Biochemist: The target is a DUF2513 domain-containing protein from Azospirillum: MPKPQYSSRLMVQGYLTQDQIMLLLTADPGTGEVYTQSADAPCAAPEWLVVECHDRGLITPGDGPGRWRLSPDGWDAWNALLD

The starting nanobody, numbered sequentially along its chain, is: EVQLVESGGGLVQPGGSLRLSCAASGRGFVILLMAWYRQAPGKGRELVAGITIVGVARYADSVKGRFTISRDNAKNTLYLQMNSLRPEDTAVYYCAATAIDSSATRTRLSDFSRYWGQGTLVTVSS

Folding the sequences together gives this model.
């Protein structure tokens, strides 16, 4: 099912904070999994940041409790760094 | 403004190795991602490898297992270790950086700034 075009453009065109950008940058390029507060990642995010990114539609629940991955809109943001 | 200066290109035999460096300079910016691109004669520019400020790396399929990208955030220097070089790796290699204004509290994706180095030639030939 294709995602709505307006949703993706609105999320990509909206403002992001530096904290939100840094969380997205932790994403594994294969799986999209981002590091959270409970991970041993060098930039594990606090819960308020995870909630904020989820509410913005940038991340979605991953493969278990406390695990998160990029949503399609999160991937659009990540890929913009390469354009 | 970010300035990028590549070095380390040269002539090498197939199966050989080279290490490219890219020194980044400038102030007032956060460099979110640095990358190596390459352009062979008569071809379009293609991504070789990229690495984010948090150390997450991405590679083109054609170089996986042979090339290693790394970044020294303290020196703002990007490296590309190229092993098992092949004639098809012959190209001008460009360093690129994606940056945002360090004073910005909020950033649109359209506000990312892209900077390019001058390129360094790698020739792989018998």

Structural biologist: All structures and binding effects here are computed predictions, not measurements.

Biochemist: Quick check on R106I in the binder's CDR3: gain, loss, or wash?

Structural biologist: A predicted loss. Arg106 lies against target Tyr15, and with isoleucine the complex has no reliable pose. A shorter, beta-branched side chain may cover that ring poorly.

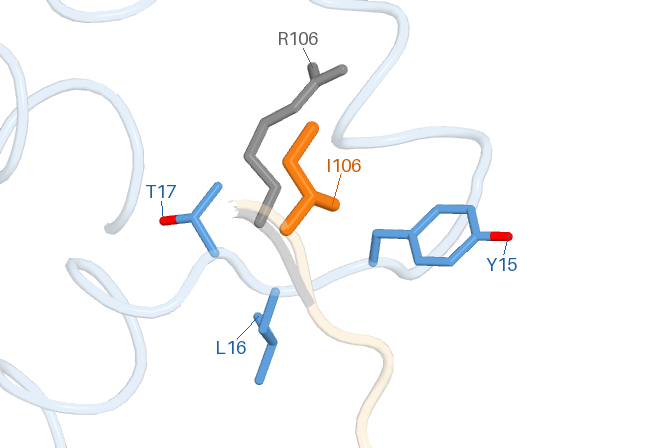
R106I beside target Tyr15, Leu16 and Thr17, with the old side chain gray, the new one orange and target residues blue. The close-ups each come from a single predicted structure, whose polar contacts are dashed; only those that persist from model to model count as bonds in the text.

Biochemist: Gain, loss or no change from T107V, next door?

Structural biologist: A predicted gain, making this the current lead. Both residues form a backbone hydrogen bond with target Leu16, but valine also contacts target Ile21. Trading a hydroxyl for a methyl probably suits that hydrophobic spot without adding bulk. Binder Thr52 also picks up target Trp78.

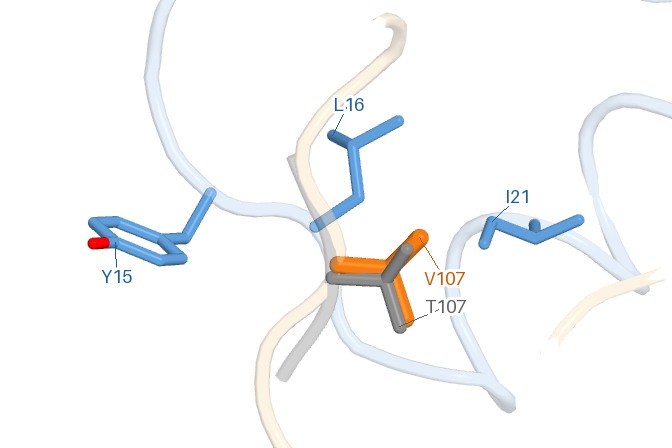
T107V with target Tyr15, Leu16 and Ile21.

Biochemist: Does S102G in CDR3 make predicted binding tighter or looser?

Structural biologist: Neither, so serine stays. The hydrogen bond to target Gln18 comes from the backbone, which glycine supplies too.

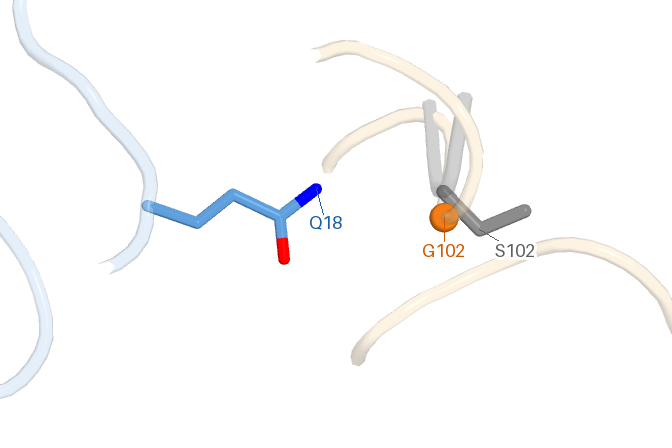
S102G beside target Gln18.

Biochemist: Quick check on I100L in that loop: gain, loss, or wash?

Structural biologist: A computed loss. Either isomer touches target Gln18, but the neighbors shift. Binder Leu32 loses target Leu81, binder Phe112 trades target Ala80 for Ile21, and binder Arg114 gains a hydrogen bond to the target's Asp83 backbone. Isoleucine's shape may support the surrounding packing better.

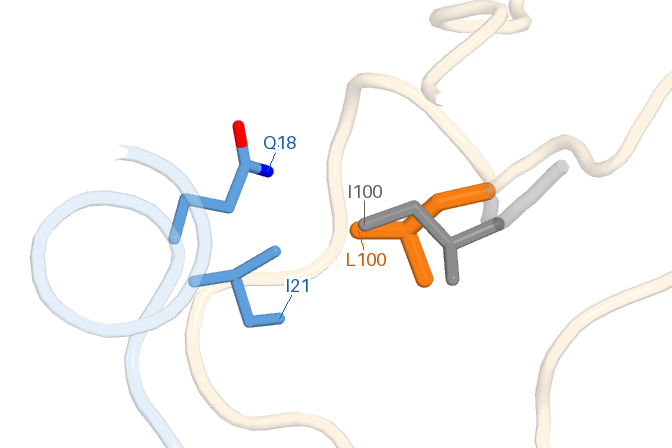
I100L with target Gln18 and Ile21.

Biochemist: Gain, loss or no change from I53V/V56T/R106F/R108Q, across CDR2 and CDR3?

Structural biologist: A predicted loss. Val53 and Gln108 keep contact with target Met22 and Tyr15, respectively, while Phe106 reaches target Thr17 as well as Tyr15. Thr56 gains hydrogen bonds to the target backbone at Leu25 and Thr26 but loses Pro29. No single replacement can be blamed.

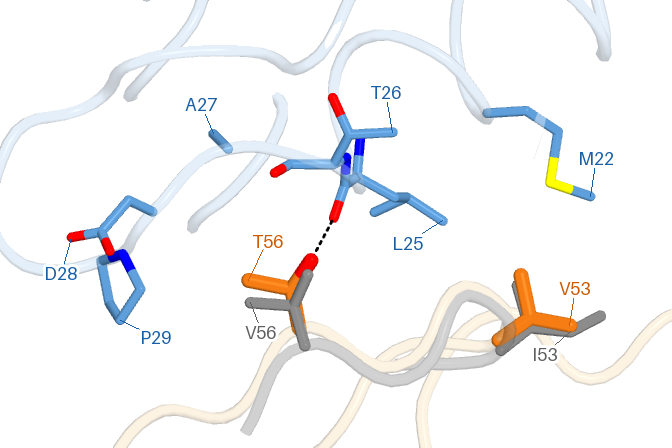
V56T and I53V near target Met22, Leu25, Thr26 and Pro29.

Biochemist: With L109G in CDR3, is binding tighter or looser than for the current lead?

Structural biologist: Looser, by prediction. Leu109 rests on Ala77 and Ala80 of a target helix, whereas glycine makes no lasting contact. Binder Phe112 also shifts from target Ala80 to Ile21. Lost hydrophobic packing and a floppier loop could both contribute.

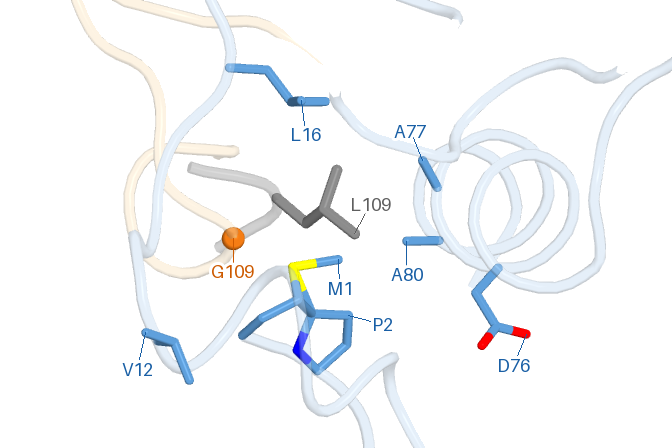
L109G with target residues including Leu16, Ala77 and Ala80.

Biochemist: Quick check on T98Y, early in CDR3: gain, loss, or wash?

Structural biologist: A large predicted loss. Thr98 sits against target Leu81 and hydrogen-bonds to its backbone. The tyrosine variant cannot be placed reliably, perhaps because the ring is too big and carries its hydroxyl too far out.

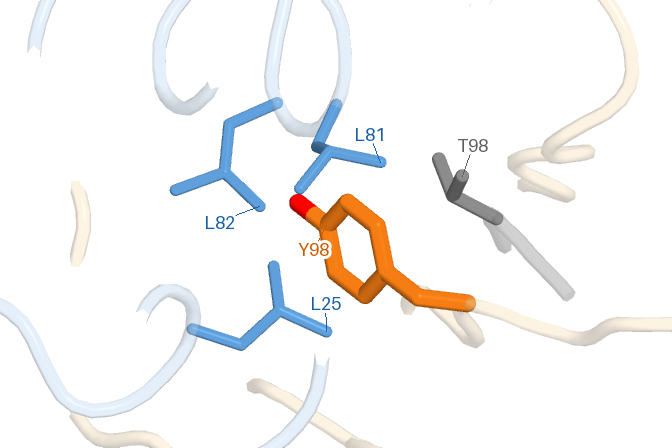
T98Y with target Leu25, Leu81 and Leu82.

Biochemist: Gain, loss or no change from L33D/R58Y/S103T/F112V, spanning all three CDRs?

Structural biologist: A computed gain, and all four enter the current lead. Asp33 keeps target Leu82 but gives up Leu81, while Tyr58 keeps target Pro29 and adds Leu82. Thr103, like serine, only grazes target Gln18, and Val112 just brushes target Ala80 and Leu81, which phenylalanine covers.

Elsewhere, binder Thr98, Leu109 and Arg114 gain contact with target Leu82, Leu81 and Asp83, respectively. Binder Leu32 loses target Leu81, binder Thr52 loses target Trp78, and Arg114 drops its hydrogen bond to Leu81. Smaller side chains may let the binder resettle on this helix, but the round isolates no replacement.

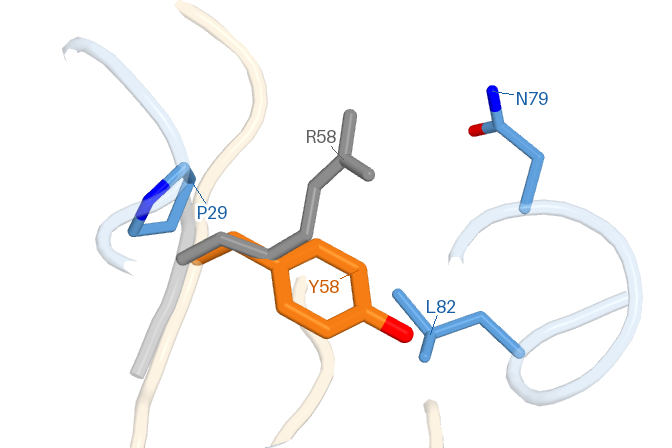
R58Y with target Pro29, Asn79 and Leu82.

Biochemist: Is V54F in CDR2 expected to bind more tightly or more loosely?

Structural biologist: Far more loosely, in the prediction. Phenylalanine keeps valine's contacts with target Leu25 and Thr26 and adds Met22. However, binder Val56 loses target Pro29, binder Thr98 loses its packing against target Leu81, and binder Arg114 loses a salt bridge to target Asp83. The rigid ring may lever the surfaces apart.

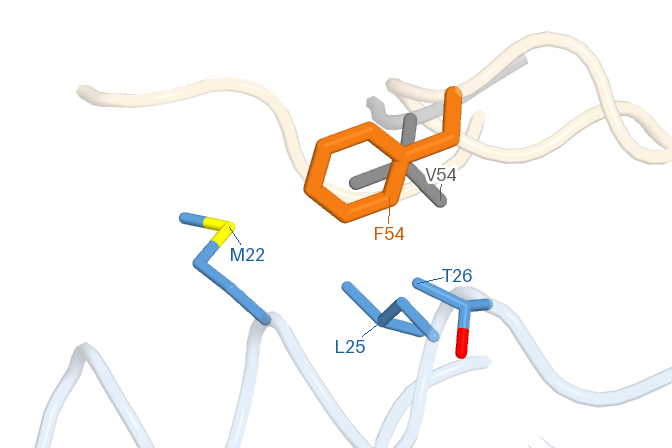
V54F with target Met22, Leu25 and Thr26.

Biochemist: Quick check on Y58R, restoring the CDR2 arginine: gain, loss, or wash?

Structural biologist: A predicted gain, carried into the current lead. Arginine keeps target Pro29 and Leu82 and adds Trp78, plausibly because its long, flexible chain can lie along that ring. This suggests the earlier combination owes its gain to something other than tyrosine.

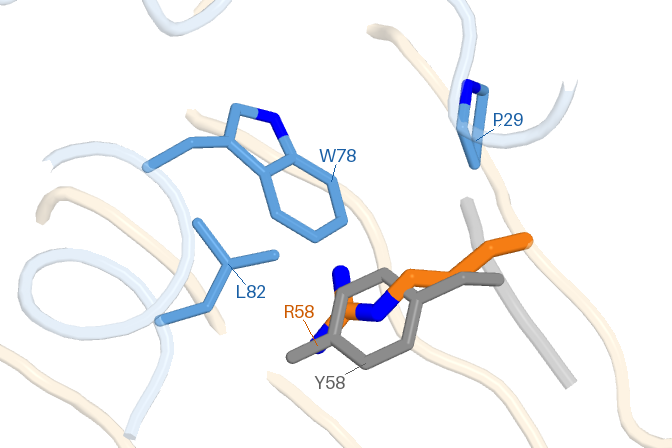
Y58R with target Pro29, Trp78 and Leu82.

Biochemist: Gain, loss or no change from V107W in CDR3?

Structural biologist: A large computed loss. Val107 fits against target Ile21 while its backbone pairs with target Leu16. Tryptophan leaves no convincing pose, suggesting little room where the backbones meet.

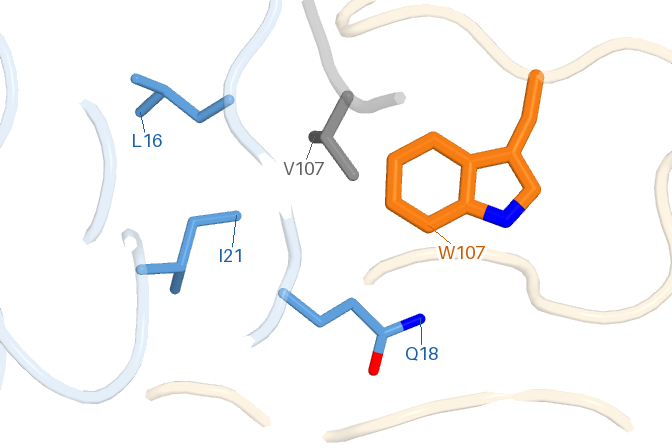
V107W laid onto the earlier design's pose, with target Leu16, Gln18 and Ile21.

Biochemist: Does R106Y tighten or loosen predicted binding?

Structural biologist: Neither, so arginine stays. Tyrosine maintains contact with target Tyr15 and adds Thr17. Arginine and tyrosine both offer a flat group to set against a ring, which may be what isoleucine lacks.

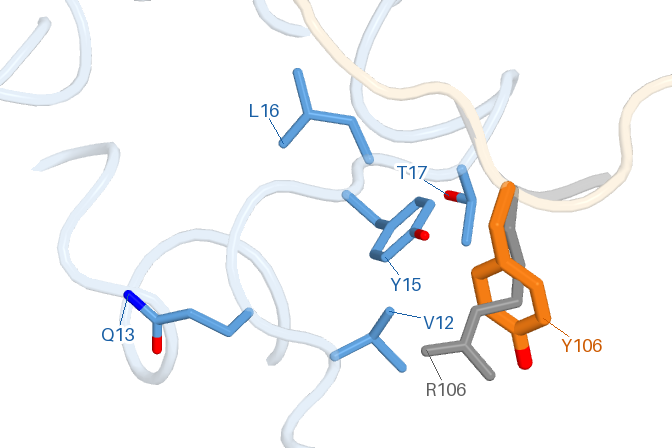
R106Y with target residues including Tyr15, Leu16 and Thr17.

Biochemist: Quick check on L32E in CDR1: gain, loss, or wash?

Structural biologist: A large predicted loss. Leu32 covers Ile21 and Leu25 on a target helix, and the glutamate variant has no dependable placement. Burying a charge against those hydrophobic side chains is probably costly.

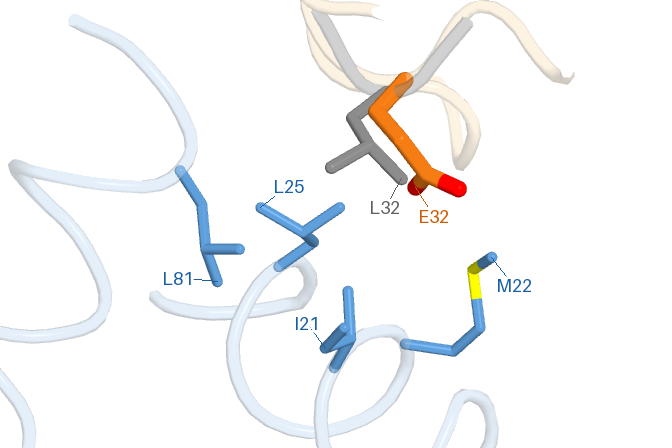
L32E laid onto the earlier design's pose, with target Ile21, Met22, Leu25 and Leu81.

Biochemist: Gain, loss or no change from D101E/S102A/T105V/L109F, all in CDR3?

Structural biologist: A large modelled loss, with no trustworthy pose. In the current lead, Asp101 skims target Gln18, Ser102 bonds to it through the backbone, and Thr105 skims target Leu16 and Thr17. Binder Leu109 nestles among target Leu10, Ala77, Ala80 and Leu81. Crowding by phenylalanine is plausible, but the four effects cannot be separated.

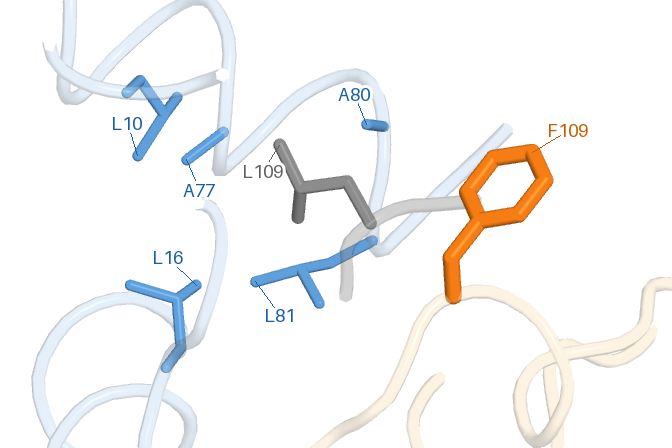
L109F laid onto the earlier design's pose, with target Leu10, Leu16, Ala77, Ala80 and Leu81.

Biochemist: Would V30I in CDR1 bind more tightly or more loosely?

Structural biologist: It is predicted to bind about as well, and valine stays. Both residues only graze target Gln18 and Met22, so the extra carbon seems to matter little.

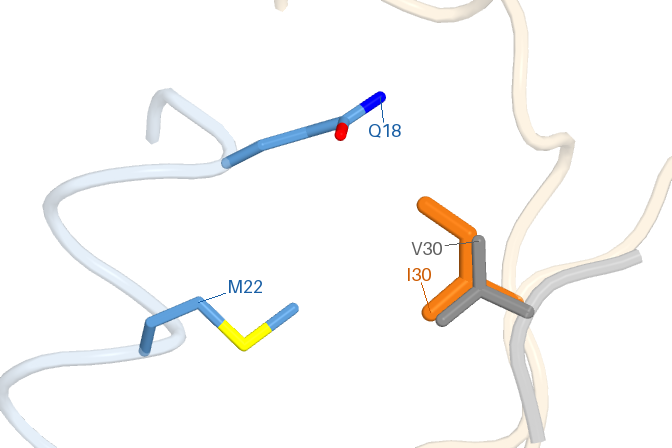
V30I with target Gln18 and Met22.

Biochemist: Quick check on V54K in CDR2: gain, loss, or wash?

Structural biologist: A predicted wash, so it is not kept. Lysine adds target Met22 to Leu25 and Thr26, just as phenylalanine does, so these contacts don't explain the difference. Lysine may bend toward solvent where a ring cannot.

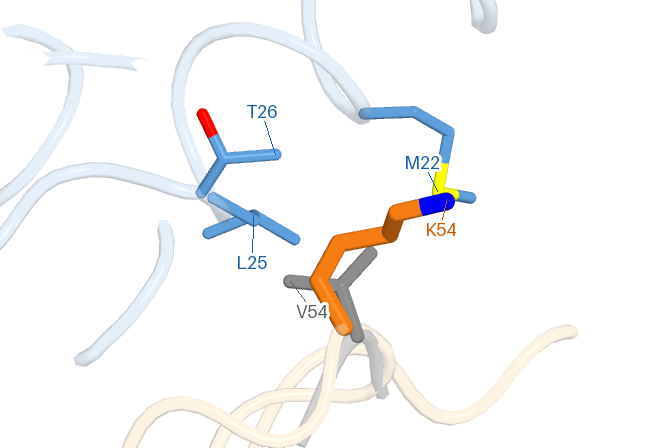
V54K with target Met22, Leu25 and Thr26.

Biochemist: Gain, loss or no change from V107M in CDR3?

Structural biologist: A large predicted loss. Valine's fit against target Leu16 and Ile21 gives way to an uncertain pose. Methionine is hydrophobic too, so compact shape appears to matter as well.

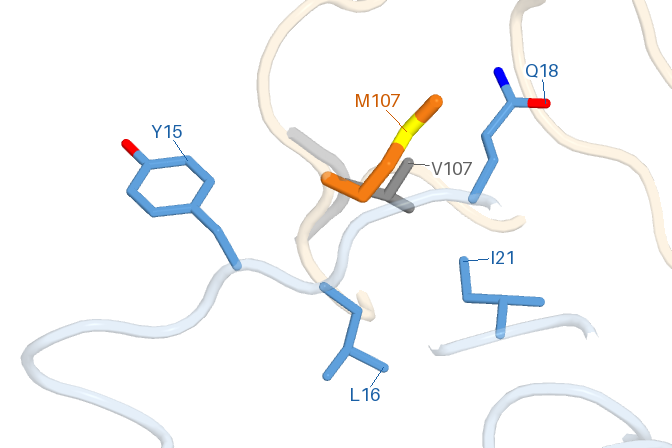
V107M laid onto the earlier design's pose, with target Tyr15, Leu16, Gln18 and Ile21.

Biochemist: Is binding tighter or looser with I100Q in CDR3?

Structural biologist: Much looser, by prediction. Glutamine replaces packing against target Gln18 with a hydrogen bond, and binder Leu109 gains target Leu16. But binder Ser102 and Ala104 lose their backbone hydrogen bonds to Gln18, so the new amide may compete with its own loop.

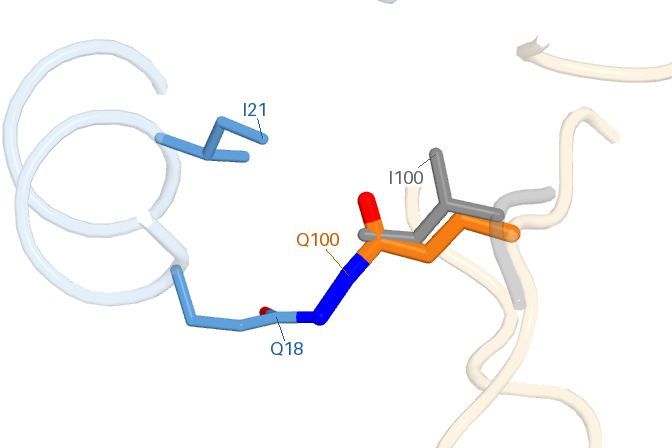
I100Q with target Gln18 and Ile21.

Biochemist: Which design comes out best overall?

Structural biologist: The one carrying L33D/S103T/T107V/F112V, with a confidently modelled interface and far better predicted binding than the start: EVQLVESGGGLVQPGGSLRLSCAASGRGFVILDMAWYRQAPGKGRELVAGITIVGVARYADSVKGRFTISRDNAKNTLYLQMNSLRPEDTAVYYCAATAIDSTATRVRLSDVSRYWGQGTLVTVSS

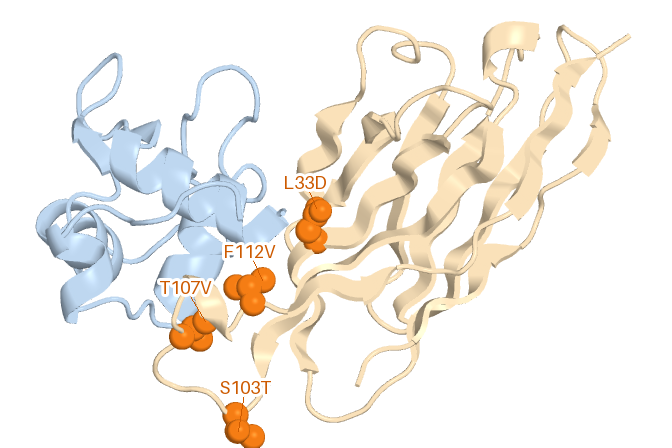
The final complex, with the target pale blue, the binder pale orange and side chains that differ from the start as orange spheres.

Biochemist: What does this target want from a binder?

Structural biologist: The predictions favor closely fitted hydrophobic side chains on its helices: binder Leu32 on target Ile21 and Leu25, compact Val107 on target Ile21, and Leu109 around target Ala77 and Ala80. They favor a small hydrogen-bonding Thr98 at target Leu81, and Ile100 beside target Gln18, leaving that amide free to bond with the CDR3 backbone. Arginine suits binder position 58, against target Pro29, Trp78 and Leu82, while arginine or tyrosine suits position 106, against target Tyr15.

On the binder, they disfavor extra bulk at 98 or 107, a negative charge at 32, phenylalanine at 54, isoleucine at 106, glycine at 109, and leucine or glutamine at 100. Above all, they favor preserving the surrounding fit over adding one local contact.